# A helical minibinder against RsfS

The binder covers a patch of the Actinomycetota ribosomal silencing factor RsfS where a largely hydrophobic sheet lies between an exposed loop and a short helix, with charged residues around the rim. Its second and third helices, out of a chain of 90 residues, make the contacts. All structures and binding outcomes here are computed rather than measured.

Target sequence: MSAAPESLKMAEVAALAAADKLGHDITVIDVSEQLVITDLFVIASADNERQVNAIVDEVEDKLREAGHKPARREGTREGRWVLLDYVDIVVHIQHAEERTLYALDRMWKDCPVIEIEGL

Starting binder: STPKEEYAGEFERIASEFEKAVDRTKELGKAAEPYKPFIKWLIESFDEKMEEVEKVDPNDKAAVKLLALMLQSLLKALQMVIKEIEKEMQ

The predicted pose of the binder on its target:
Amino acid sequence: MSAAPESLKMAEVAALAAADKLGHDITVIDVSEQLVITDLFVIASADNERQVNAIVDEVEDKLREAGHKPARREGTREGRWVLLDYVDIVVHIQHAEERTLYALDRMWKDCPVIEIEGL
Amino acid sequence: STPKEEYAGEFERIASEFEKAVDRTKELGKAAEPYKPFIKWLIESFDEKMEEVEKVDPNDKAAVKLLALMLQSLLKALQMVIKEIEKEMQ
């Protein structure tokens, strides 16, 4: 299975929104063959909790402008990892320190990485 | 028998294995804490799909098969998280 065109468009919106708020290490992973419930993970890193929140707000704003609302939102108690579930895509915004401790890239290392223009 | 009935054993096996995996995340305690948003998302997604199994048209083989695939993929993802946490503890 491959990611739907609308999922790719959503991921582009989310990735560029993260970049607008100076998110870094922005990665879009096609998990559609491994995790059937969703097409794409969008992962971005931030250097502090305030920046994590700014990126989350911008991603939500831009996806809302594109007609999308999250189905669910999850986070750590400290707000250092936020997960936004848009069904077809899931957006992970993480403090850079948490990302190096978390194995998401390793778990999905065999999945295709999607290149986003403008990053 | 219906496609749903043909898959009943598979749904039961996946649910049993998922419960074991969830119990394992509780046993891991603080080691699992950094993964909590992803673990919680997996659990809620699994519960949602199990509710869909209860409601699915028992004769719609494509829908039944898709639900089984979704549930199996969620189980595999949770098992992968557990393996990564266990590696970090070594």

Each variant is compared with the template, the best design up to that point. Mutations always refer to the binder.

## P34V and L74Y

Where P34V and L74Y are made, predicted affinity slips. Position 34 only grazes the target with either residue, and Tyr74 meets target Ile37 as the leucine does. Binder Phe38, Trp41 and Met70 each lose some hydrophobic contact, although Met80 reaches target Trp108. The bulkier tyrosine may disturb the fit, but the mutations cannot be separated.

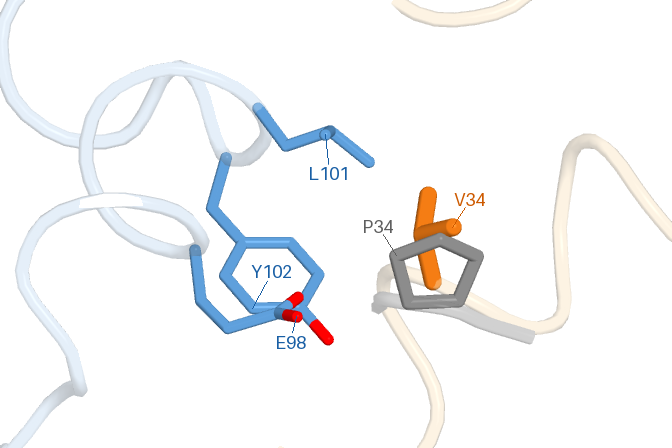
P34V, with the old side chain gray, the new one orange, and target Glu98, Leu101 and Tyr102 blue. These views use one predicted model apiece and draw its polar contacts as dashes; a bond that most other predictions lack is treated as absent in the text.

## S73V

With S73V installed, the binder is expected to prove far inferior. Ser73, on helix 3, rests against target Leu35 and Val36 and hydrogen-bonds to the Val36 backbone. Valine cannot make that bond and may crowd the loop. The variant has no reliably modelled binding position.

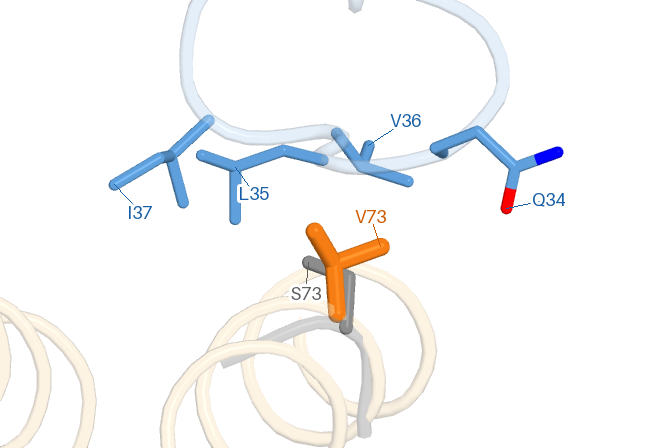
S73V overlaid on the template's pose, beside target Gln34, Leu35, Val36 and Ile37.

## W41V

The complex bearing W41V is likely much looser than with the template. Trp41, on helix 2, spans target Leu35, Ile37, Phe41, Leu83 and Val90 and hydrogen-bonds to Asp85. The valine variant cannot be placed with confidence, plausibly because so short a side chain leaves this hydrophobic surface uncovered.

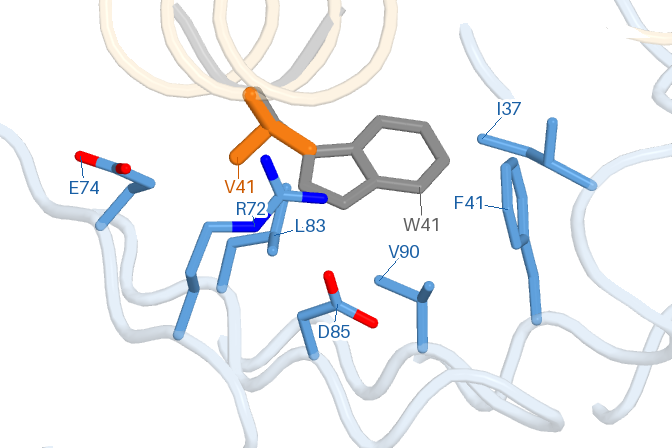
W41V overlaid on the template's pose, among target Ile37, Phe41, Leu83, Asp85 and Val90.

## F38Q and L74M

Assuming the binder acquires F38Q and L74M, the complex is predicted to be much less stable, and its arrangement becomes uncertain. Phe38 sits among target Phe41, Trp81, His92, Leu104 and Met107, while Leu74 touches Ile37. A polar amide in that aromatic and aliphatic pocket is the likelier problem, though Met74 may contribute.

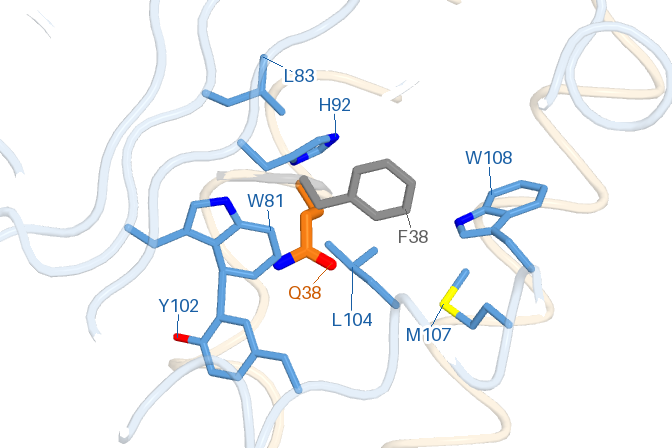
F38Q overlaid on the template's pose, near target Trp81, His92, Leu104 and Met107.

## P37A and L74N

Where P37A and L74N are made, computed affinity falls. Pro37 lies along target Glu74, Gly75, Thr76 and Trp81; alanine keeps Trp81 and meets Leu83 instead of the others. Asn74 still touches target Ile37, a poor partner for an amide. Some new contacts form, but binder Phe38 leaves target Trp81 and binder Glu44 loses its salt bridge to Arg72, suggesting that helix 2 shifts.

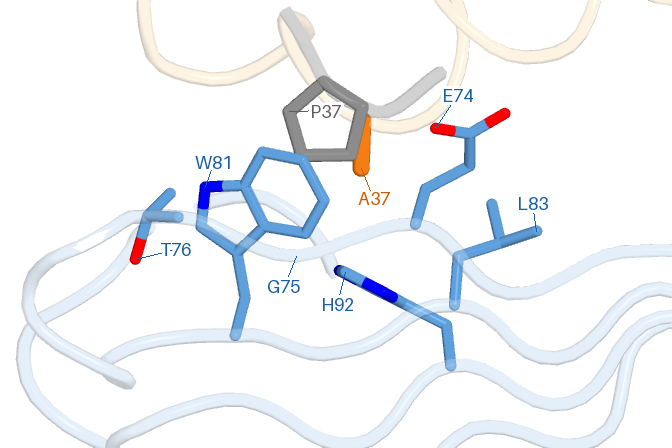
P37A near target Glu74, Gly75, Thr76, Trp81 and Leu83.

## Y35R and L66M

With Y35R and L66M installed, the binder is predicted to be far inferior, with no dependable placement on RsfS. Tyr35 only brushes target Trp81, Leu101 and Ala103, and Leu66 brushes Val36. Such light contacts do not explain so large a loss.

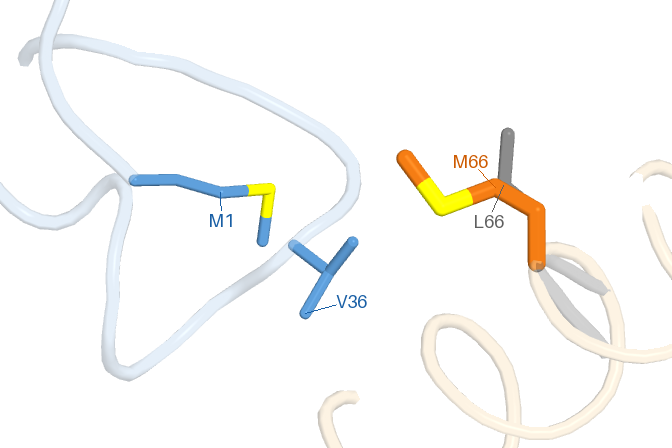
L66M overlaid on the template's pose, near target Met1 and Val36.

## W41Y and M70I

The complex bearing W41Y and M70I is likely tighter than with the template. Tyr41 keeps a ring against target Leu83, Asp85 and Val90, though it covers less than tryptophan and lacks the Asp85 hydrogen bond. Ile70 meets target Val36 and Ile37 as methionine does, and binder Phe38 gains Leu83. The smaller ring may let the helix settle better, but neither mutation is isolated. Both enter the template.

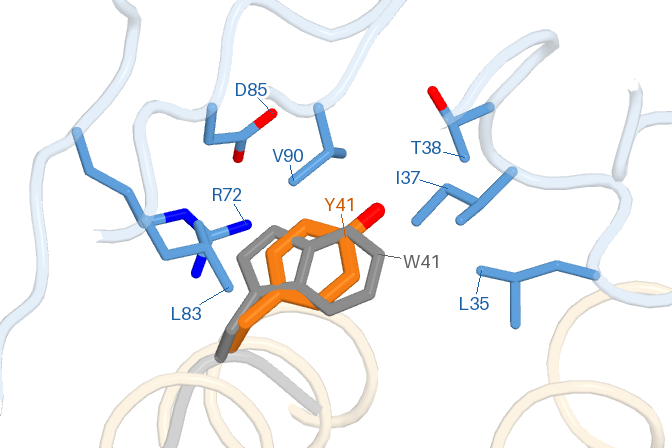
W41Y among target Leu35, Ile37, Leu83, Asp85 and Val90.

## K30P and I70M

Assuming the binder acquires K30P and I70M, the modelled complex is more stable. Position 30, in helix 2, has no lasting target contact with either residue, and the restored Met70 still covers target Val36 and Ile37. Binder Ser73 moves its hydrogen bond from the target's Leu35 backbone to that of Val36, and binder Leu74 gains Leu35, while Phe38 gives up Leu83. Either a stiffer backbone at 30 or a more flexible side chain at 70 could help. Both carry forward alongside Tyr41.

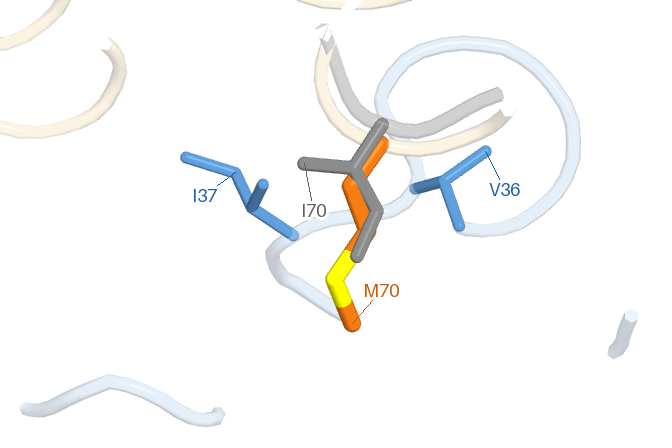
I70M beside target Val36 and Ile37.

## Y35A and M70I

Where Y35A and M70I are made, predicted affinity drops sharply. Tyr35 now rests on target Thr100 and Ala103, whereas alanine meets Tyr102. Ile70 keeps the methionine's partners, but the binder loses its Glu48 salt bridge to target Arg72, its Ser73 hydrogen bond and its Leu74 contact with Leu35. Since Ile70 appears in an earlier template, the missing ring is the stronger suspect.

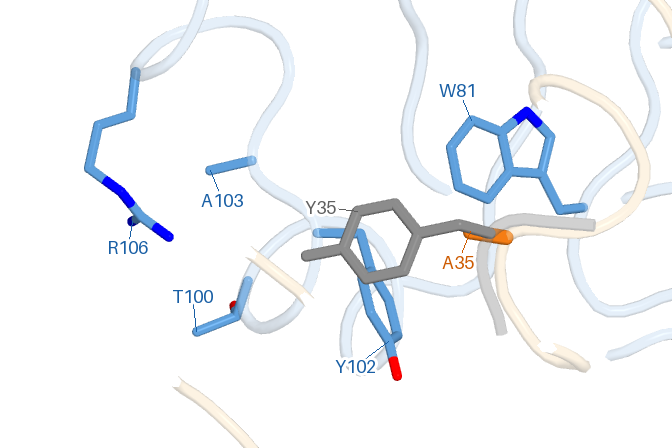
Y35A near target Trp81, Thr100, Tyr102 and Ala103.

## L66T and A77P

With L66T and A77P installed, the binder is expected to prove inferior. Thr66 gives up the leucine's faint contact with target Met1 and Val36. Pro77 presses on target Trp108, which alanine only skims, while binder Phe38 loses Trp108 and His92. Proline could distort helix 3 or crowd the phenylalanine, though Thr66 may share the cost.

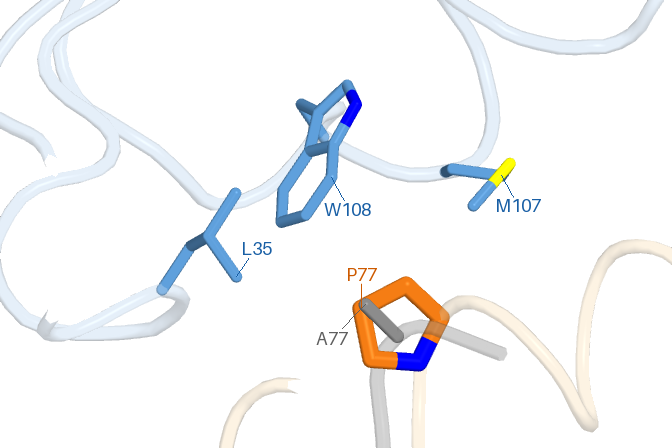
A77P near target Leu35, Met107 and Trp108.

## Y35E

The complex bearing Y35E is likely much looser, and no trustworthy model of it emerges. This mutation alone removes the ring that lies on target Thr100 and Ala103. Together with the arginine and alanine variants, it suggests that the site needs a broad, uncharged side chain.

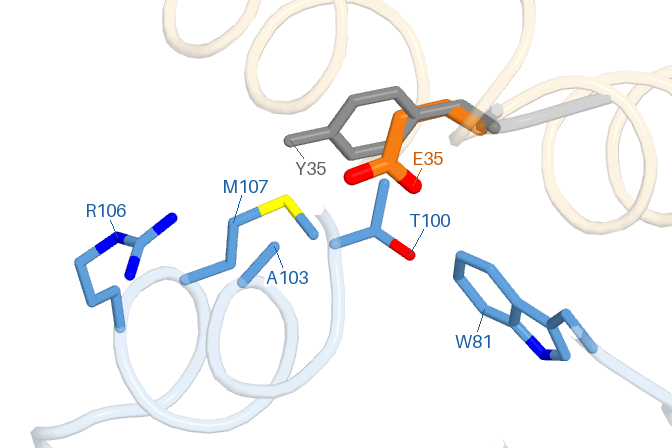
Y35E overlaid on the template's pose, near target Trp81, Thr100 and Ala103.

## E88Q

Assuming the binder acquires E88Q, the complex is predicted to be about as stable as before. Glu88, at the end of helix 3, forms a salt bridge with target Arg99; glutamine only grazes Arg106. This rim pairing seems to contribute little, as is common for exposed charges. The template keeps Glu88.

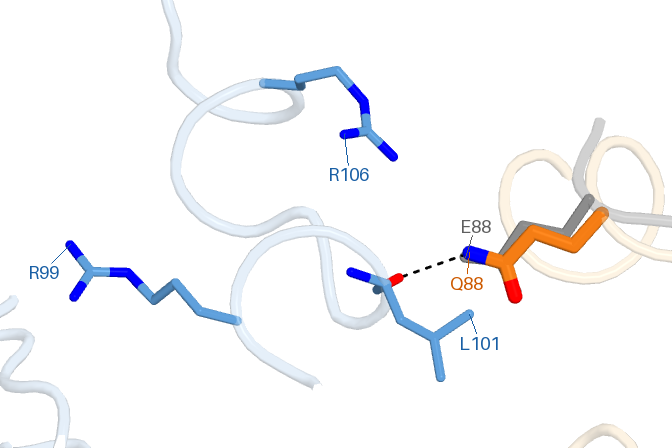
E88Q near target Arg99, Leu101 and Arg106.

## A77L

Where A77L is made, computed affinity falls steeply. Leucine leans on target Trp108 more than alanine does, but binder Phe38 loses that tryptophan and binder Tyr35 loses Thr100 and Ala103. As with proline, extra bulk here appears to displace more valuable contacts.

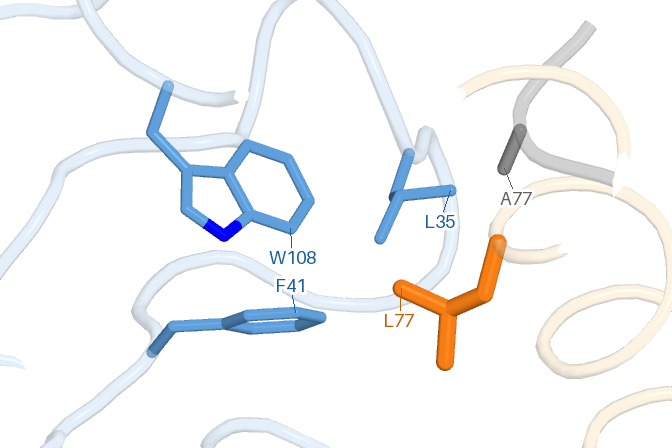
A77L among target Leu35, Phe41 and Trp108.

## L69E

With L69E installed, the binder is expected to prove superior. Both residues only skim target Val36, and a charge is reasonable at such an edge position. Elsewhere, the binder's Ala31 backbone gains a hydrogen bond to target Arg99 and binder Tyr35 gains Trp81, while Pro37 leaves Thr76. Those changes are on the other helix, so any link is indirect. Glu69 joins the template.

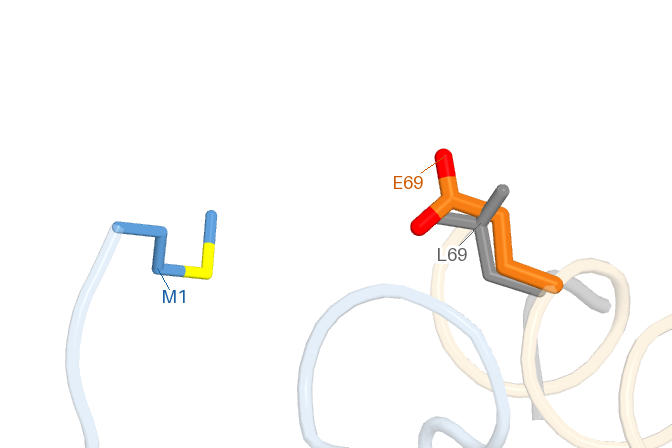
L69E near target Met1.

## P37W and L74F

The complex bearing P37W and L74F is likely much looser than with the template. Trp37 leaves the proline's partners, target Glu74 and Gly75, spreads over Trp81, Leu83, His92 and Leu104, and hydrogen-bonds to Thr100. Phe74 keeps target Ile37 but loses Leu35. Binder Tyr35 loses Trp81 and Thr100, and the Ala31 hydrogen bond disappears. The tryptophan may compete with Tyr35 for space, although Phe74 could also be responsible.

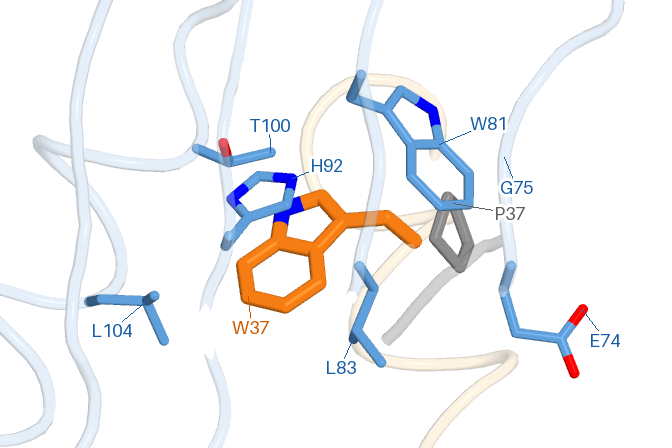
P37W among target Glu74, Gly75, Trp81, His92, Thr100 and Leu104.

## P30E

Assuming the binder acquires P30E, predicted stability is essentially unchanged. Pro30 now just brushes target Arg99, and glutamate makes no sustained contact. Proline therefore seems inessential here, though the template retains it.

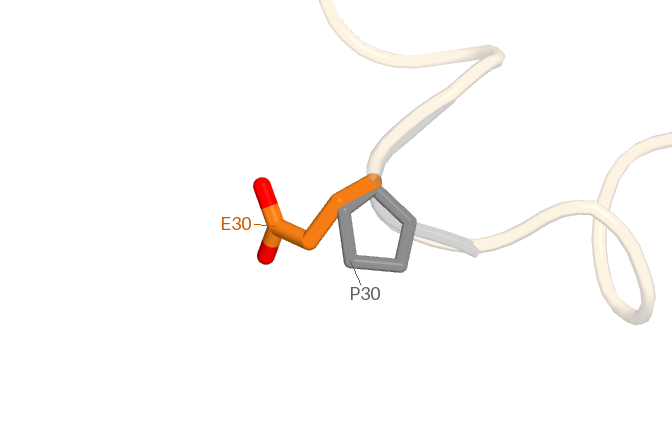
P30E, with no target residue close enough to be drawn.

## The resulting design

The best design carries K30P, W41Y and L69E. It is predicted to bind far better than the starting binder, with a confidently modelled interface.

Final binder: STPKEEYAGEFERIASEFEKAVDRTKELGPAAEPYKPFIKYLIESFDEKMEEVEKVDPNDKAAVKLLAEMLQSLLKALQMVIKEIEKEMQ

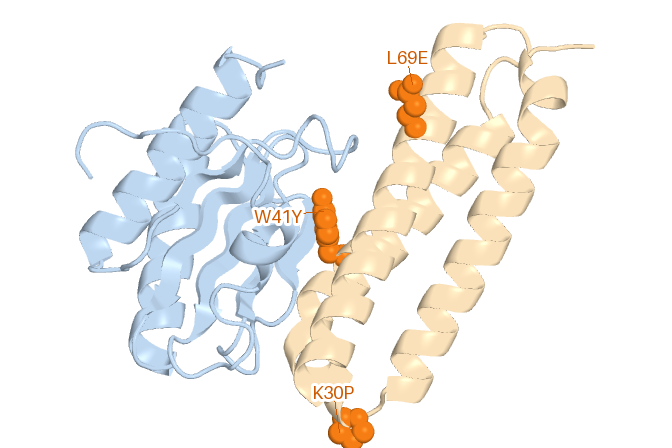
The final complex, with the target pale blue, the binder pale orange and side chains that differ from the start as orange spheres.

## What RsfS wants from a binder

The predictions favor aromatic side chains along helix 2: Tyr35 against target Trp81, Thr100 and Ala103; Phe38 among target Phe41, Trp81, His92, Leu104 and Trp108; and Tyr41 over target Ile37, Leu83 and Val90. Compact Pro37 fits beside them.

On helix 3, they favor Ser73 for its hydrogen bond to the target's Val36 backbone, Met70 and Leu74 against that same loop, and a small residue at 77 next to target Trp108. The evidence for positions 37, 38, 70 and 74 comes only from paired mutations.

The periphery looks more forgiving: glutamate is favored at 69, and positions 30 and 88 accept the alternatives tried. Salt bridges from binder Lys40, Glu44, Glu48 and Glu84 to target Glu74, Arg72 and Arg106 line the rim but are not tested directly.

The predictions argue against small or polar replacements for the aromatic anchors, valine at 73, and added bulk at 37 or 77, where new contacts come with the loss of existing ones.